The target is the GcrA cell cycle regulator from Nitrobacteraceae.

Target sequence: MMPLIRPWSAEESEKLKAMAEAGASPIKIAAAMKRNVQAVRRQANRLGISLPTTRETRKRQRALEAEATRSSA

Starting antibody Fv, with heavy chain (HC) and light chain (LC) each numbered sequentially: VH: EVQLAESGGGLVQPGGSLRLSCAASGFTFSDYAMHWVRQVTGNGLEWVSTISDGGSTYYSDSVKGRFTVSRENAKNALFLQINGLRAGDTAVYYCARGEPGTRSYFALWGRGTLVTVSS VL: DIQMTQSPSSLSASLGDRVTITCRASQTVGFSVNWYQQKPGKAPKLLIYGTAVLAIGVPSRFSGSGSGTDFTLTISSLQPEDFATYYCQQGYDTSSLTFGQGTRLEIK

Folding the sequences together gives this model.
Amino acid sequence: MMPLIRPWSAEESEKLKAMAEAGASPIKIAAAMKRNVQAVRRQANRLGISLPTTRETRKRQRALEAEATRSSA
Amino acid sequence: EVQLAESGGGLVQPGGSLRLSCAASGFTFSDYAMHWVRQVTGNGLEWVSTISDGGSTYYSDSVKGRFTVSRENAKNALFLQINGLRAGDTAVYYCARGEPGTRSYFALWGRGTLVTVSS
Amino acid sequence: DIQMTQSPSSLSASLGDRVTITCRASQTVGFSVNWYQQKPGKAPKLLIYGTAVLAIGVPSRFSGSGSGTDFTLTISSLQPEDFATYYCQQGYDTSSLTFGQGTRLEIK
Repeated sequence: MMPLIRPWSAEESEKLKAMAEAGASPIKIAAAMKRNVQAVRRQANRLGISLPTTRETRKRQRALEAEATRSSA
Repeated sequence: EVQLAESGGGLVQPGGSLRLSCAASGFTFSDYAMHWVRQVTGNGLEWVSTISDGGSTYYSDSVKGRFTVSRENAKNALFLQINGLRAGDTAVYYCARGEPGTRSYFALWGRGTLVTVSS
Repeated sequence: DIQMTQSPSSLSASLGDRVTITCRASQTVGFSVNWYQQKPGKAPKLLIYGTAVLAIGVPSRFSGSGSGTDFTLTISSLQPEDFATYYCQQGYDTSSLTFGQGTRLEIK
């Protein structure tokens, strides 16, 4: 019986990168690529790609960090 | 509520000018690239111009030298100055927003403003 | 400029049908193809970005696929509200974004 583990091809890694750059969340990428979320997270980590957990949460955190930097000046 | 609202369209003679405006609300305007996309009645969509979150500007070849895109982040406003108007510029002009960190697609659209160029 | 050619230009289909619309780029656009729906008198609405990622609020009957130069939009079970014109758009060359010419979908 063939193993069920599916390695990531170069093409699939490029697709992951393109979706991450377009701002897709790990759950959205997993659905689009028909992969589980943990496989997506592991491959993004190998490639050094930051994945948003949610767009709203990441945007809020960056806004708060920008405000803190400006206030401490 | 996240919204884009265009204004400034109207009837103009060939060679004339208009200034289109887009009012944005419900999001941090300065974080986004903003776009103009137009549509001739009964025809397809054509990208016109982009201004990045950093202020870099890009134009389709059909409008270079005649159109100027600008933004006023303090007013949450996008503008398009359209000069040297021709019959082929008659279209509905849409204001569109991308997503942070990309200018490759148009996630949010306004309702459009009609520009008519007639003799 | 990268030309995007859609096929067919128009089609009619029955409720419940599986519908496929194709989009071909004149050169590679990687995975940077987006799809929009436009109903008469309305602004376009983003359906799919990054080839296959559904935009917020888009029903799961919509799906996208493809790579390089050949891309498809599929509606798995056509509903009455899917009567519209559909556009593909490449986002690979961000200095010269281009759309397909559109596909008008009519419901029989």

All structures and effects on binding here are a model's predictions, plausible perhaps, but never measured.

Problem: What does HC T28E/T102K, in CDR-H1 and CDR-H3, do to the starting design?

Solution: The mutant is computed to be unfavorable, so the start remains the current lead. HC T102 only grazes target E21 and A22, whereas lysine packs against both and hydrogen-bonds to the E21 backbone. HC 28 makes no lasting contact either way. The pose shifts, and the added contacts don't explain the decline.

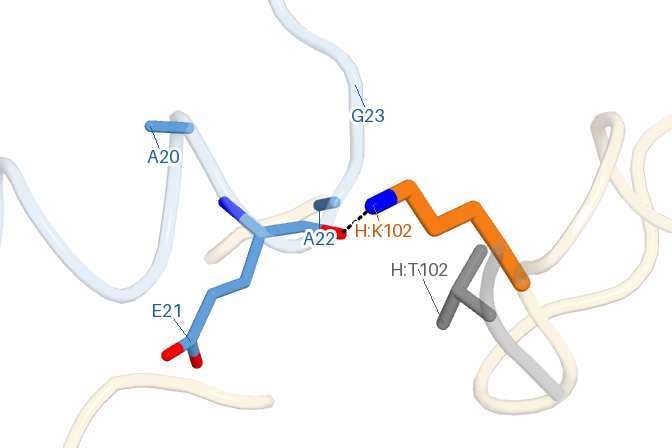
HC T102K beside target E21 and A22, with the old side chain gray, the new one orange and target residues blue. Dashes in these pictures mark polar contacts in a single prediction; the text counts only contacts that most of the models share.

Problem: How does HC Y32R with LC F31E, one swap in each chain's first CDR, fare?

Solution: The computed effect is strongly unfavorable, and the model cannot place the antibody reliably. LC F31 lies against target E11, E14 and K15. Glutamate trades its ring for a negative charge near acidic residues, a plausible source of repulsion. HC Y32 has no stable contact, but its swap may contribute.

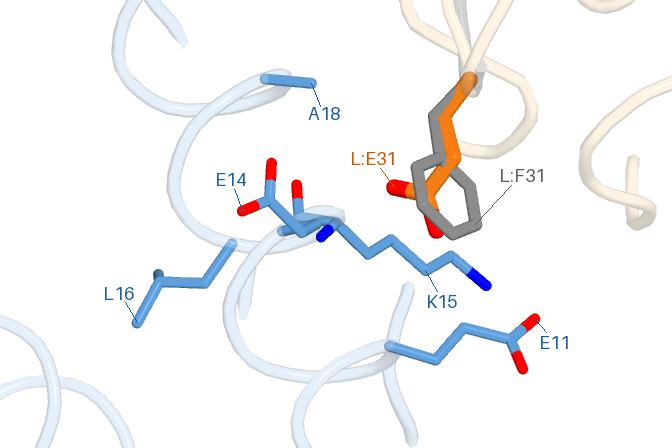
LC F31E overlaid on the earlier pose, near target E11, E14 and K15.

Problem: What happens with HC E99G in CDR-H3?

Solution: This swap is computed to be unfavorable. HC E99 has no persistent target contact to lose, yet the pose becomes uncertain. Glycine might loosen the loop, though the contacts offer no explanation.

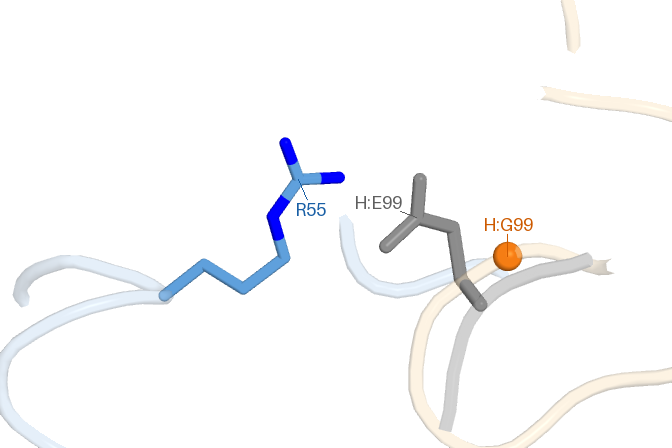
HC E99G overlaid on the earlier pose, near target R55.

Problem: What comes of LC G50M/A52I in CDR-L2?

Solution: The pair is computed to be very unfavorable. Both original residues brush target M19, and LC A52 also reaches target A32. With the larger side chains, no dependable pose emerges. Small residues close to a helix may have little room to grow, but this mutant cannot separate the swaps.

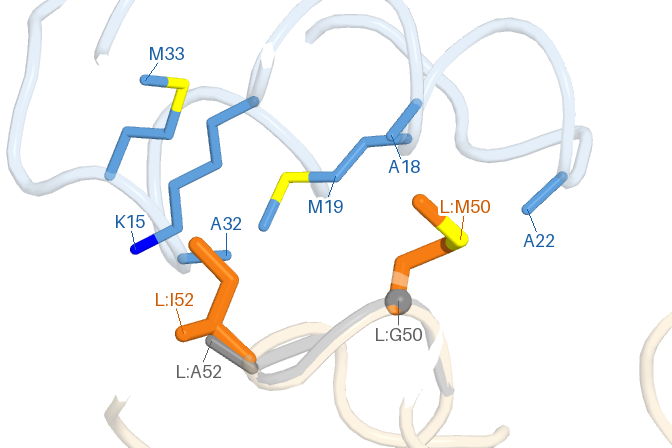
LC G50M/A52I overlaid on the earlier pose, near target M19 and A32.

Problem: How does HC Y32H with LC F31W compare with the current lead?

Solution: It is computed to be unfavorable, with an unresolved pose. Tryptophan keeps LC 31 aromatic, but may not fit as phenylalanine does along target E11, E14 and K15. HC 32 changes again too, so neither position can be singled out.

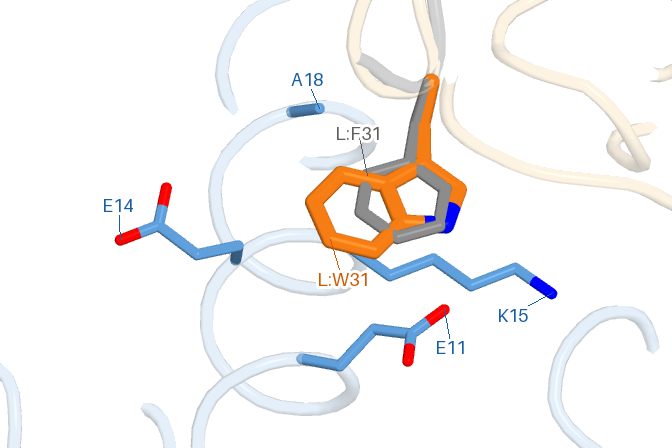
LC F31W overlaid on the earlier pose, beside target E11, E14 and K15.

Problem: What is the effect of HC Y105F in CDR-H3?

Solution: It is computed to be highly unfavorable. HC Y105 rests on target A22 and hydrogen-bonds to its backbone. Phenylalanine lacks only the hydroxyl, yet the model loses confidence in the pose. That suggests the hydrogen bond helps anchor the antibody at this helix end, where backbone carbonyls often lack partners.

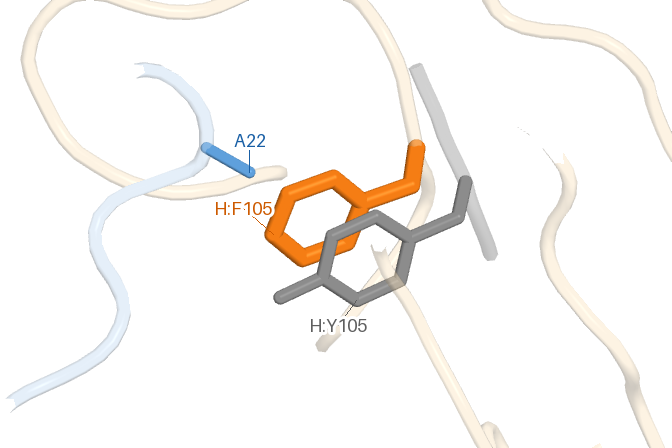
HC Y105F next to target A22.

Problem: What about HC Y105G combined with the framework swap LC Y49V?

Solution: The computed result is again very unfavorable. Both tyrosines cover target A22, and LC Y49 extends to A24 in the adjoining target loop. Removing the rings leaves no credible pose, probably because small target side chains need broad partners. The HC swap also discards the hydroxyl, so the LC swap's share is unclear.

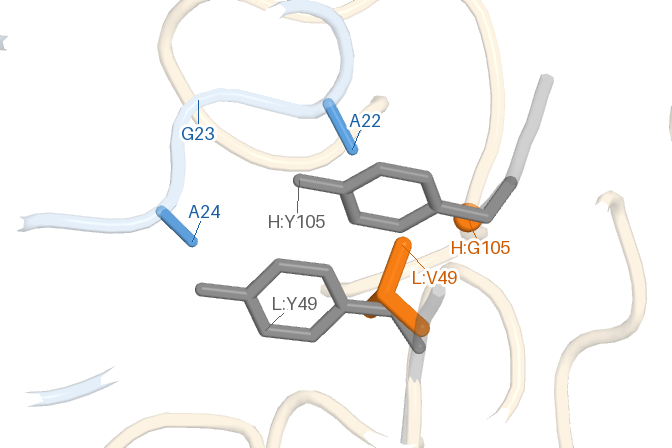
HC Y105G and LC Y49V overlaid on the earlier pose, around target A22, G23 and A24.

Problem: Where does HC T28K with the CDR-L2 swap LC L54D land?

Solution: It is computed to be roughly neutral and is not kept. The pose moves, but LC 54 hydrogen-bonds to target K28 through its own backbone, which aspartate does just as leucine does. HC 28 still has no regular contact.

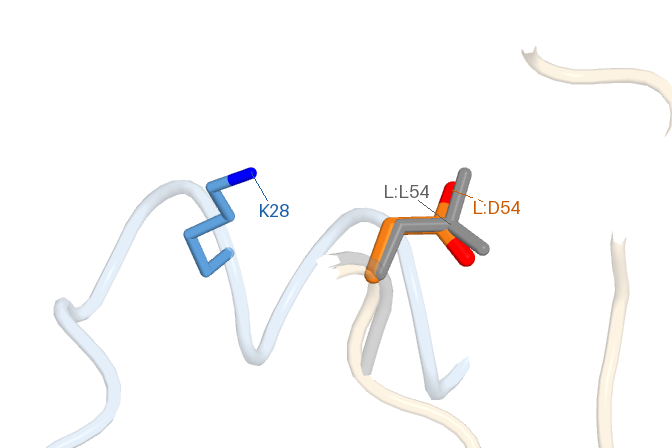
LC L54D near target K28, with the old binder overlaid on the new pose.

Problem: What does LC A52I do by itself?

Solution: Alone, it is computed to be strongly unfavorable. Alanine lightly touches target M19 and A32, while isoleucine yields no trustworthy pose, perhaps because its branched side chain crowds them. This swap could account for the earlier G50M/A52I result, leaving the methionine's effect unknown.

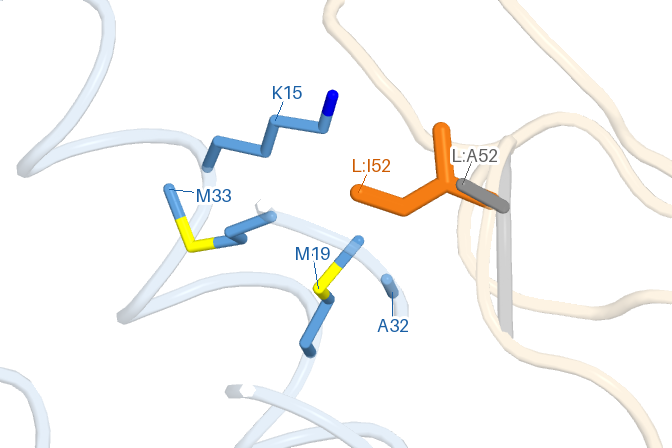
LC A52I overlaid on the earlier pose, near target K15, M19 and A32.

Problem: How does the design respond to LC A55W in CDR-L2?

Solution: The swap is computed to be favorable, and this mutant becomes the current lead. Alanine only skims target K28, whereas tryptophan packs against the hydrophobic target L64. In the shifted pose, HC E1 meets target R70, HC V2 meets target E67, and HC Y32 hydrogen-bonds to target R60. The LC L54 bond to target K28 is lost. The gain may reflect this whole rearrangement as much as the ring itself.

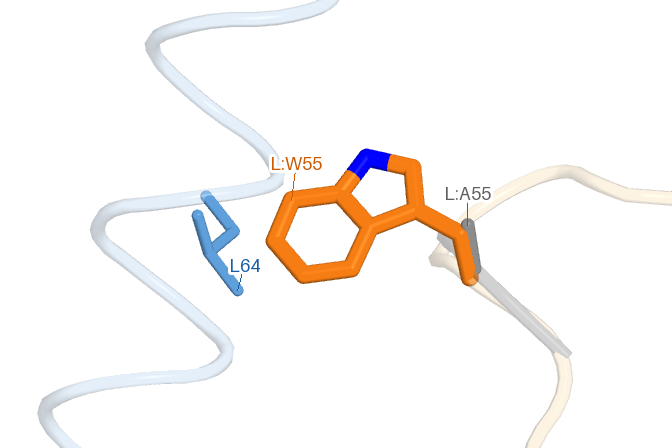
LC A55W beside target L64, with the old binder overlaid on the new pose.

Problem: With LC W55 in place, what follows from HC T102V and the CDR-L2 swap LC I56E?

Solution: Together they are computed to be favorable, and both join the current lead. LC I56 packs against target L64 and E65, while glutamate instead forms a salt bridge with target K28. At HC 102, valine turns threonine's faint touch into packing on target A22. Charge pairing and nonpolar packing both make chemical sense, though neither is tested alone. The pose shifts again, shedding the recent HC E1, V2 and Y32 contacts.

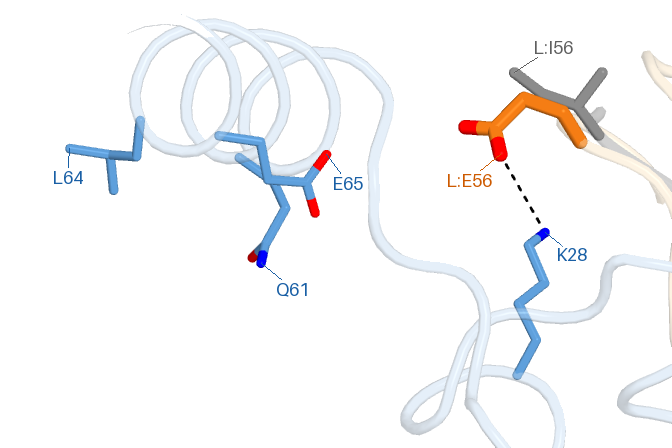
LC I56E with target K28, Q61, L64 and E65.

Problem: What does LC F31P/W55H do to the current lead?

Solution: Its computed effect is severely unfavorable, and the pose is no longer well defined. Proline removes the ring lying on target E11, E14 and K15 and constrains the loop. LC W55, which by now only grazes target K28, shrinks as well. Every mutant replacing LC F31 has lost ground, though always with a second swap aboard.

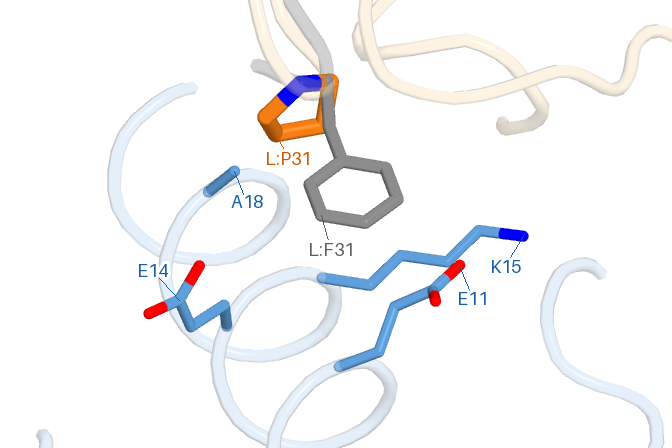
LC F31P overlaid on the earlier pose, near target E11, E14 and K15.

Problem: How do two serines, HC V102S and LC A52S, perform?

Solution: They are computed to be very unfavorable. HC S102 still packs on target A22 in an altered pose, and LC S52 gains a hydrogen bond to target K15, where alanine only brushes K15, M19 and A32. The contacts don't account for so large a drop, although polar hydroxyls may suit these largely nonpolar spots poorly.

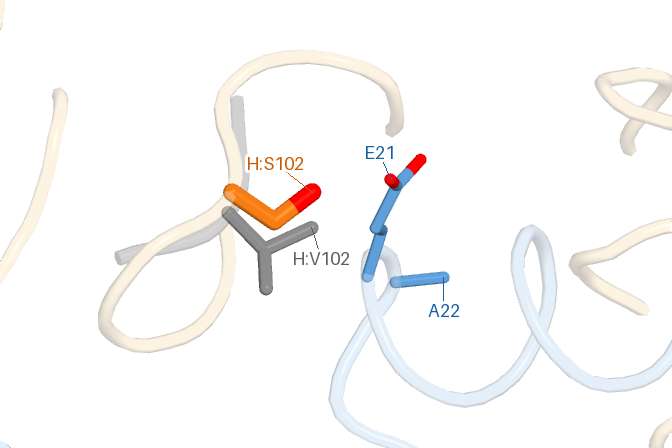
HC V102S near target E21 and A22, with the old binder overlaid on the new pose.

Problem: What results from HC E99K with LC G50A?

Solution: This combination is computed to be favorable and takes over as the current lead. HC E99 has only marginal contact with target R58, while lysine packs on target G23 and hydrogen-bonds to its backbone, an accessible partner in a loop. LC A50 adds a methyl that packs on target M19, which glycine scarcely reaches. The pose adjusts, and either swap or both could supply the gain.

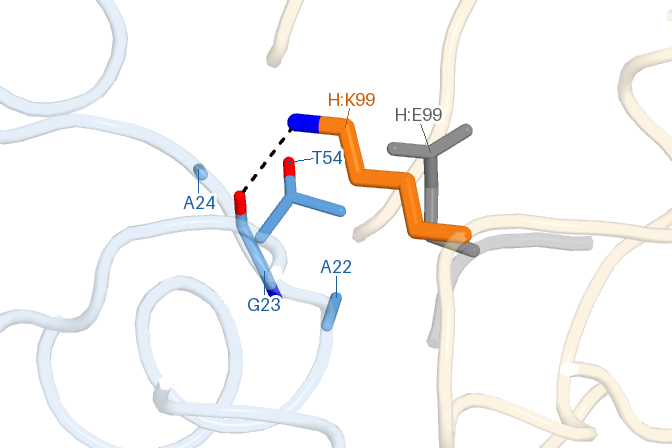
HC E99K near target A22, G23, A24 and T54, with the old binder overlaid on the new pose.

Problem: Does HC S52L in CDR-H2 change anything?

Solution: The computed outcome is essentially unchanged, so serine stays. It just brushes target E65, and after a shift in pose the leucine has no consistent contact. A hydrophobic side chain probably offers little without a surface to cover.

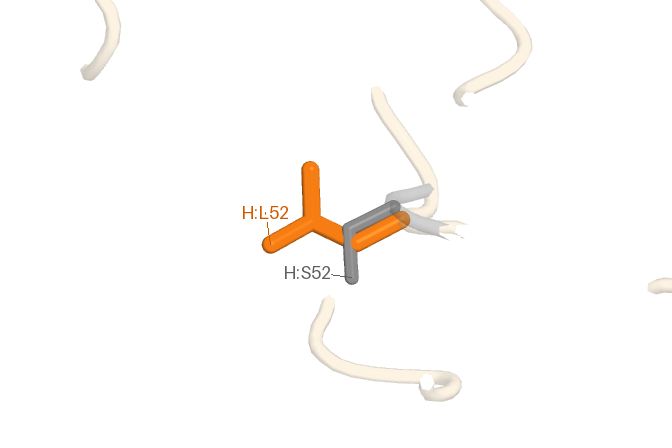
HC S52L, with no target residue close enough to be drawn.

Problem: What is the verdict on the CDR-H2 swap HC G54K with LC Y49H?

Solution: The mutant is computed to be unfavorable. HC G54 sits at the fringe of target E65, but lysine finds no lasting partner in the shifted pose. LC H49 still packs on target A22 and A24. Its smaller ring may cover them less well, or the HC loop may miss its glycine.

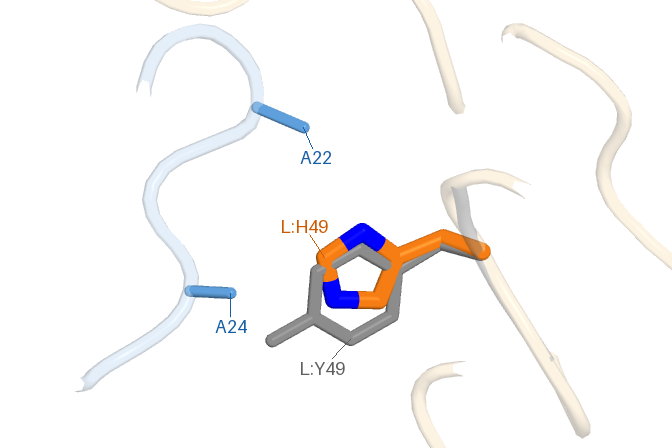
LC Y49H beside target A22 and A24, with the old binder overlaid on the new pose.

Problem: How does LC L54F play out?

Solution: It is computed to be about neutral, and leucine is retained. The backbone hydrogen bond to target K28, present again in the current lead, survives the swap. As with aspartate earlier, the side chain seems to matter little when the backbone makes the contact.

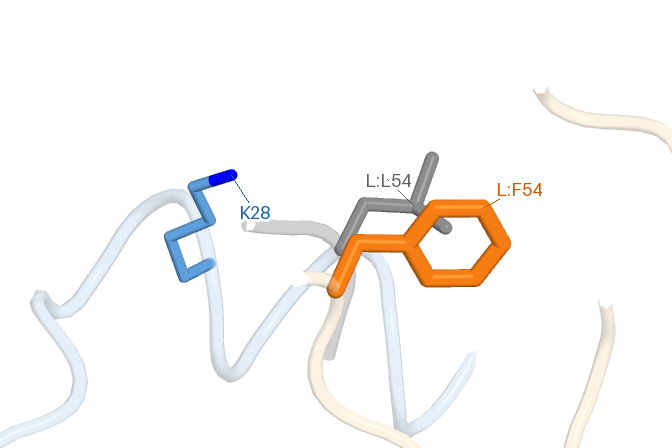
LC L54F next to target K28.

Problem: What does LC Y49F/T51P, spanning framework and CDR-L2, bring?

Solution: The prediction is unfavorable, so neither swap is kept. LC F49 preserves packing on target A22 and A24, while proline loses the light touch of LC T51 on target K15. The pose shifts, and LC F31 adds packing on target A18. Proline may distort the loop, or the tyrosine hydroxyl may matter, but the contacts don't settle it.

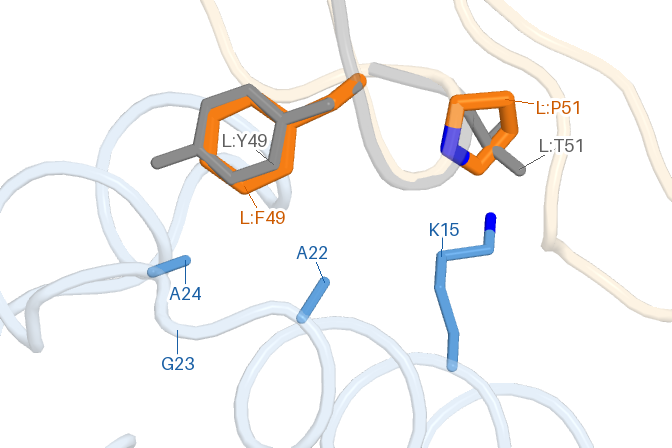
LC Y49F/T51P with target K15, A22, G23 and A24.

The best design overall carries HC E99K/T102V and LC G50A/A55W/I56E. It is computed to be far more favorable than the start, with a confidently modelled interface.

Final sequence: VH: EVQLAESGGGLVQPGGSLRLSCAASGFTFSDYAMHWVRQVTGNGLEWVSTISDGGSTYYSDSVKGRFTVSRENAKNALFLQINGLRAGDTAVYYCARGKPGVRSYFALWGRGTLVTVSS VL: DIQMTQSPSSLSASLGDRVTITCRASQTVGFSVNWYQQKPGKAPKLLIYATAVLWEGVPSRFSGSGSGTDFTLTISSLQPEDFATYYCQQGYDTSSLTFGQGTRLEIK

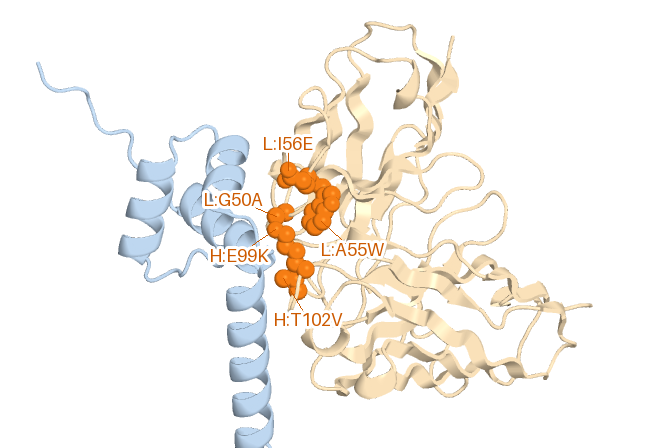
The final complex, with the target pale blue, the binder pale orange and side chains that differ from the start as orange spheres.

The predictions favor a binder built around target A22, G23 and A24. HC Y105 supplies a ring and a hydroxyl for A22, and has the clearest single-swap support. Around it, the preferred set is nonpolar HC V102, tyrosine at LC 49, and a long hydrogen-bond donor, HC K99, for the G23 backbone. Target M19 takes compact nonpolar partners at LC A50 and V53, with alanine kept at LC 52, while LC F31 covers target E11, E14 and K15.

Basic target residues pair with acids in the final model: K28 with LC E56, R58 with HC D31, and R62 with HC D53, although that aspartate also lies near the like-charged target E65. The HC S30 backbone bonds to target R62, and HC P100 packs on target T54, but these HC contacts go untested. LC 54 works through its backbone and tolerates varied side chains. LC W55 is favored despite having no firm contact in the final pose.

The predictions argue against removing the HC Y105 hydroxyl, adding bulk at LC 52 or placing glycine at HC 99. Less certainly, since the swaps come in pairs, they also discourage replacing LC F31 or Y49, putting lysine or serine at HC 102, and putting serine at LC 52 or proline at LC 51.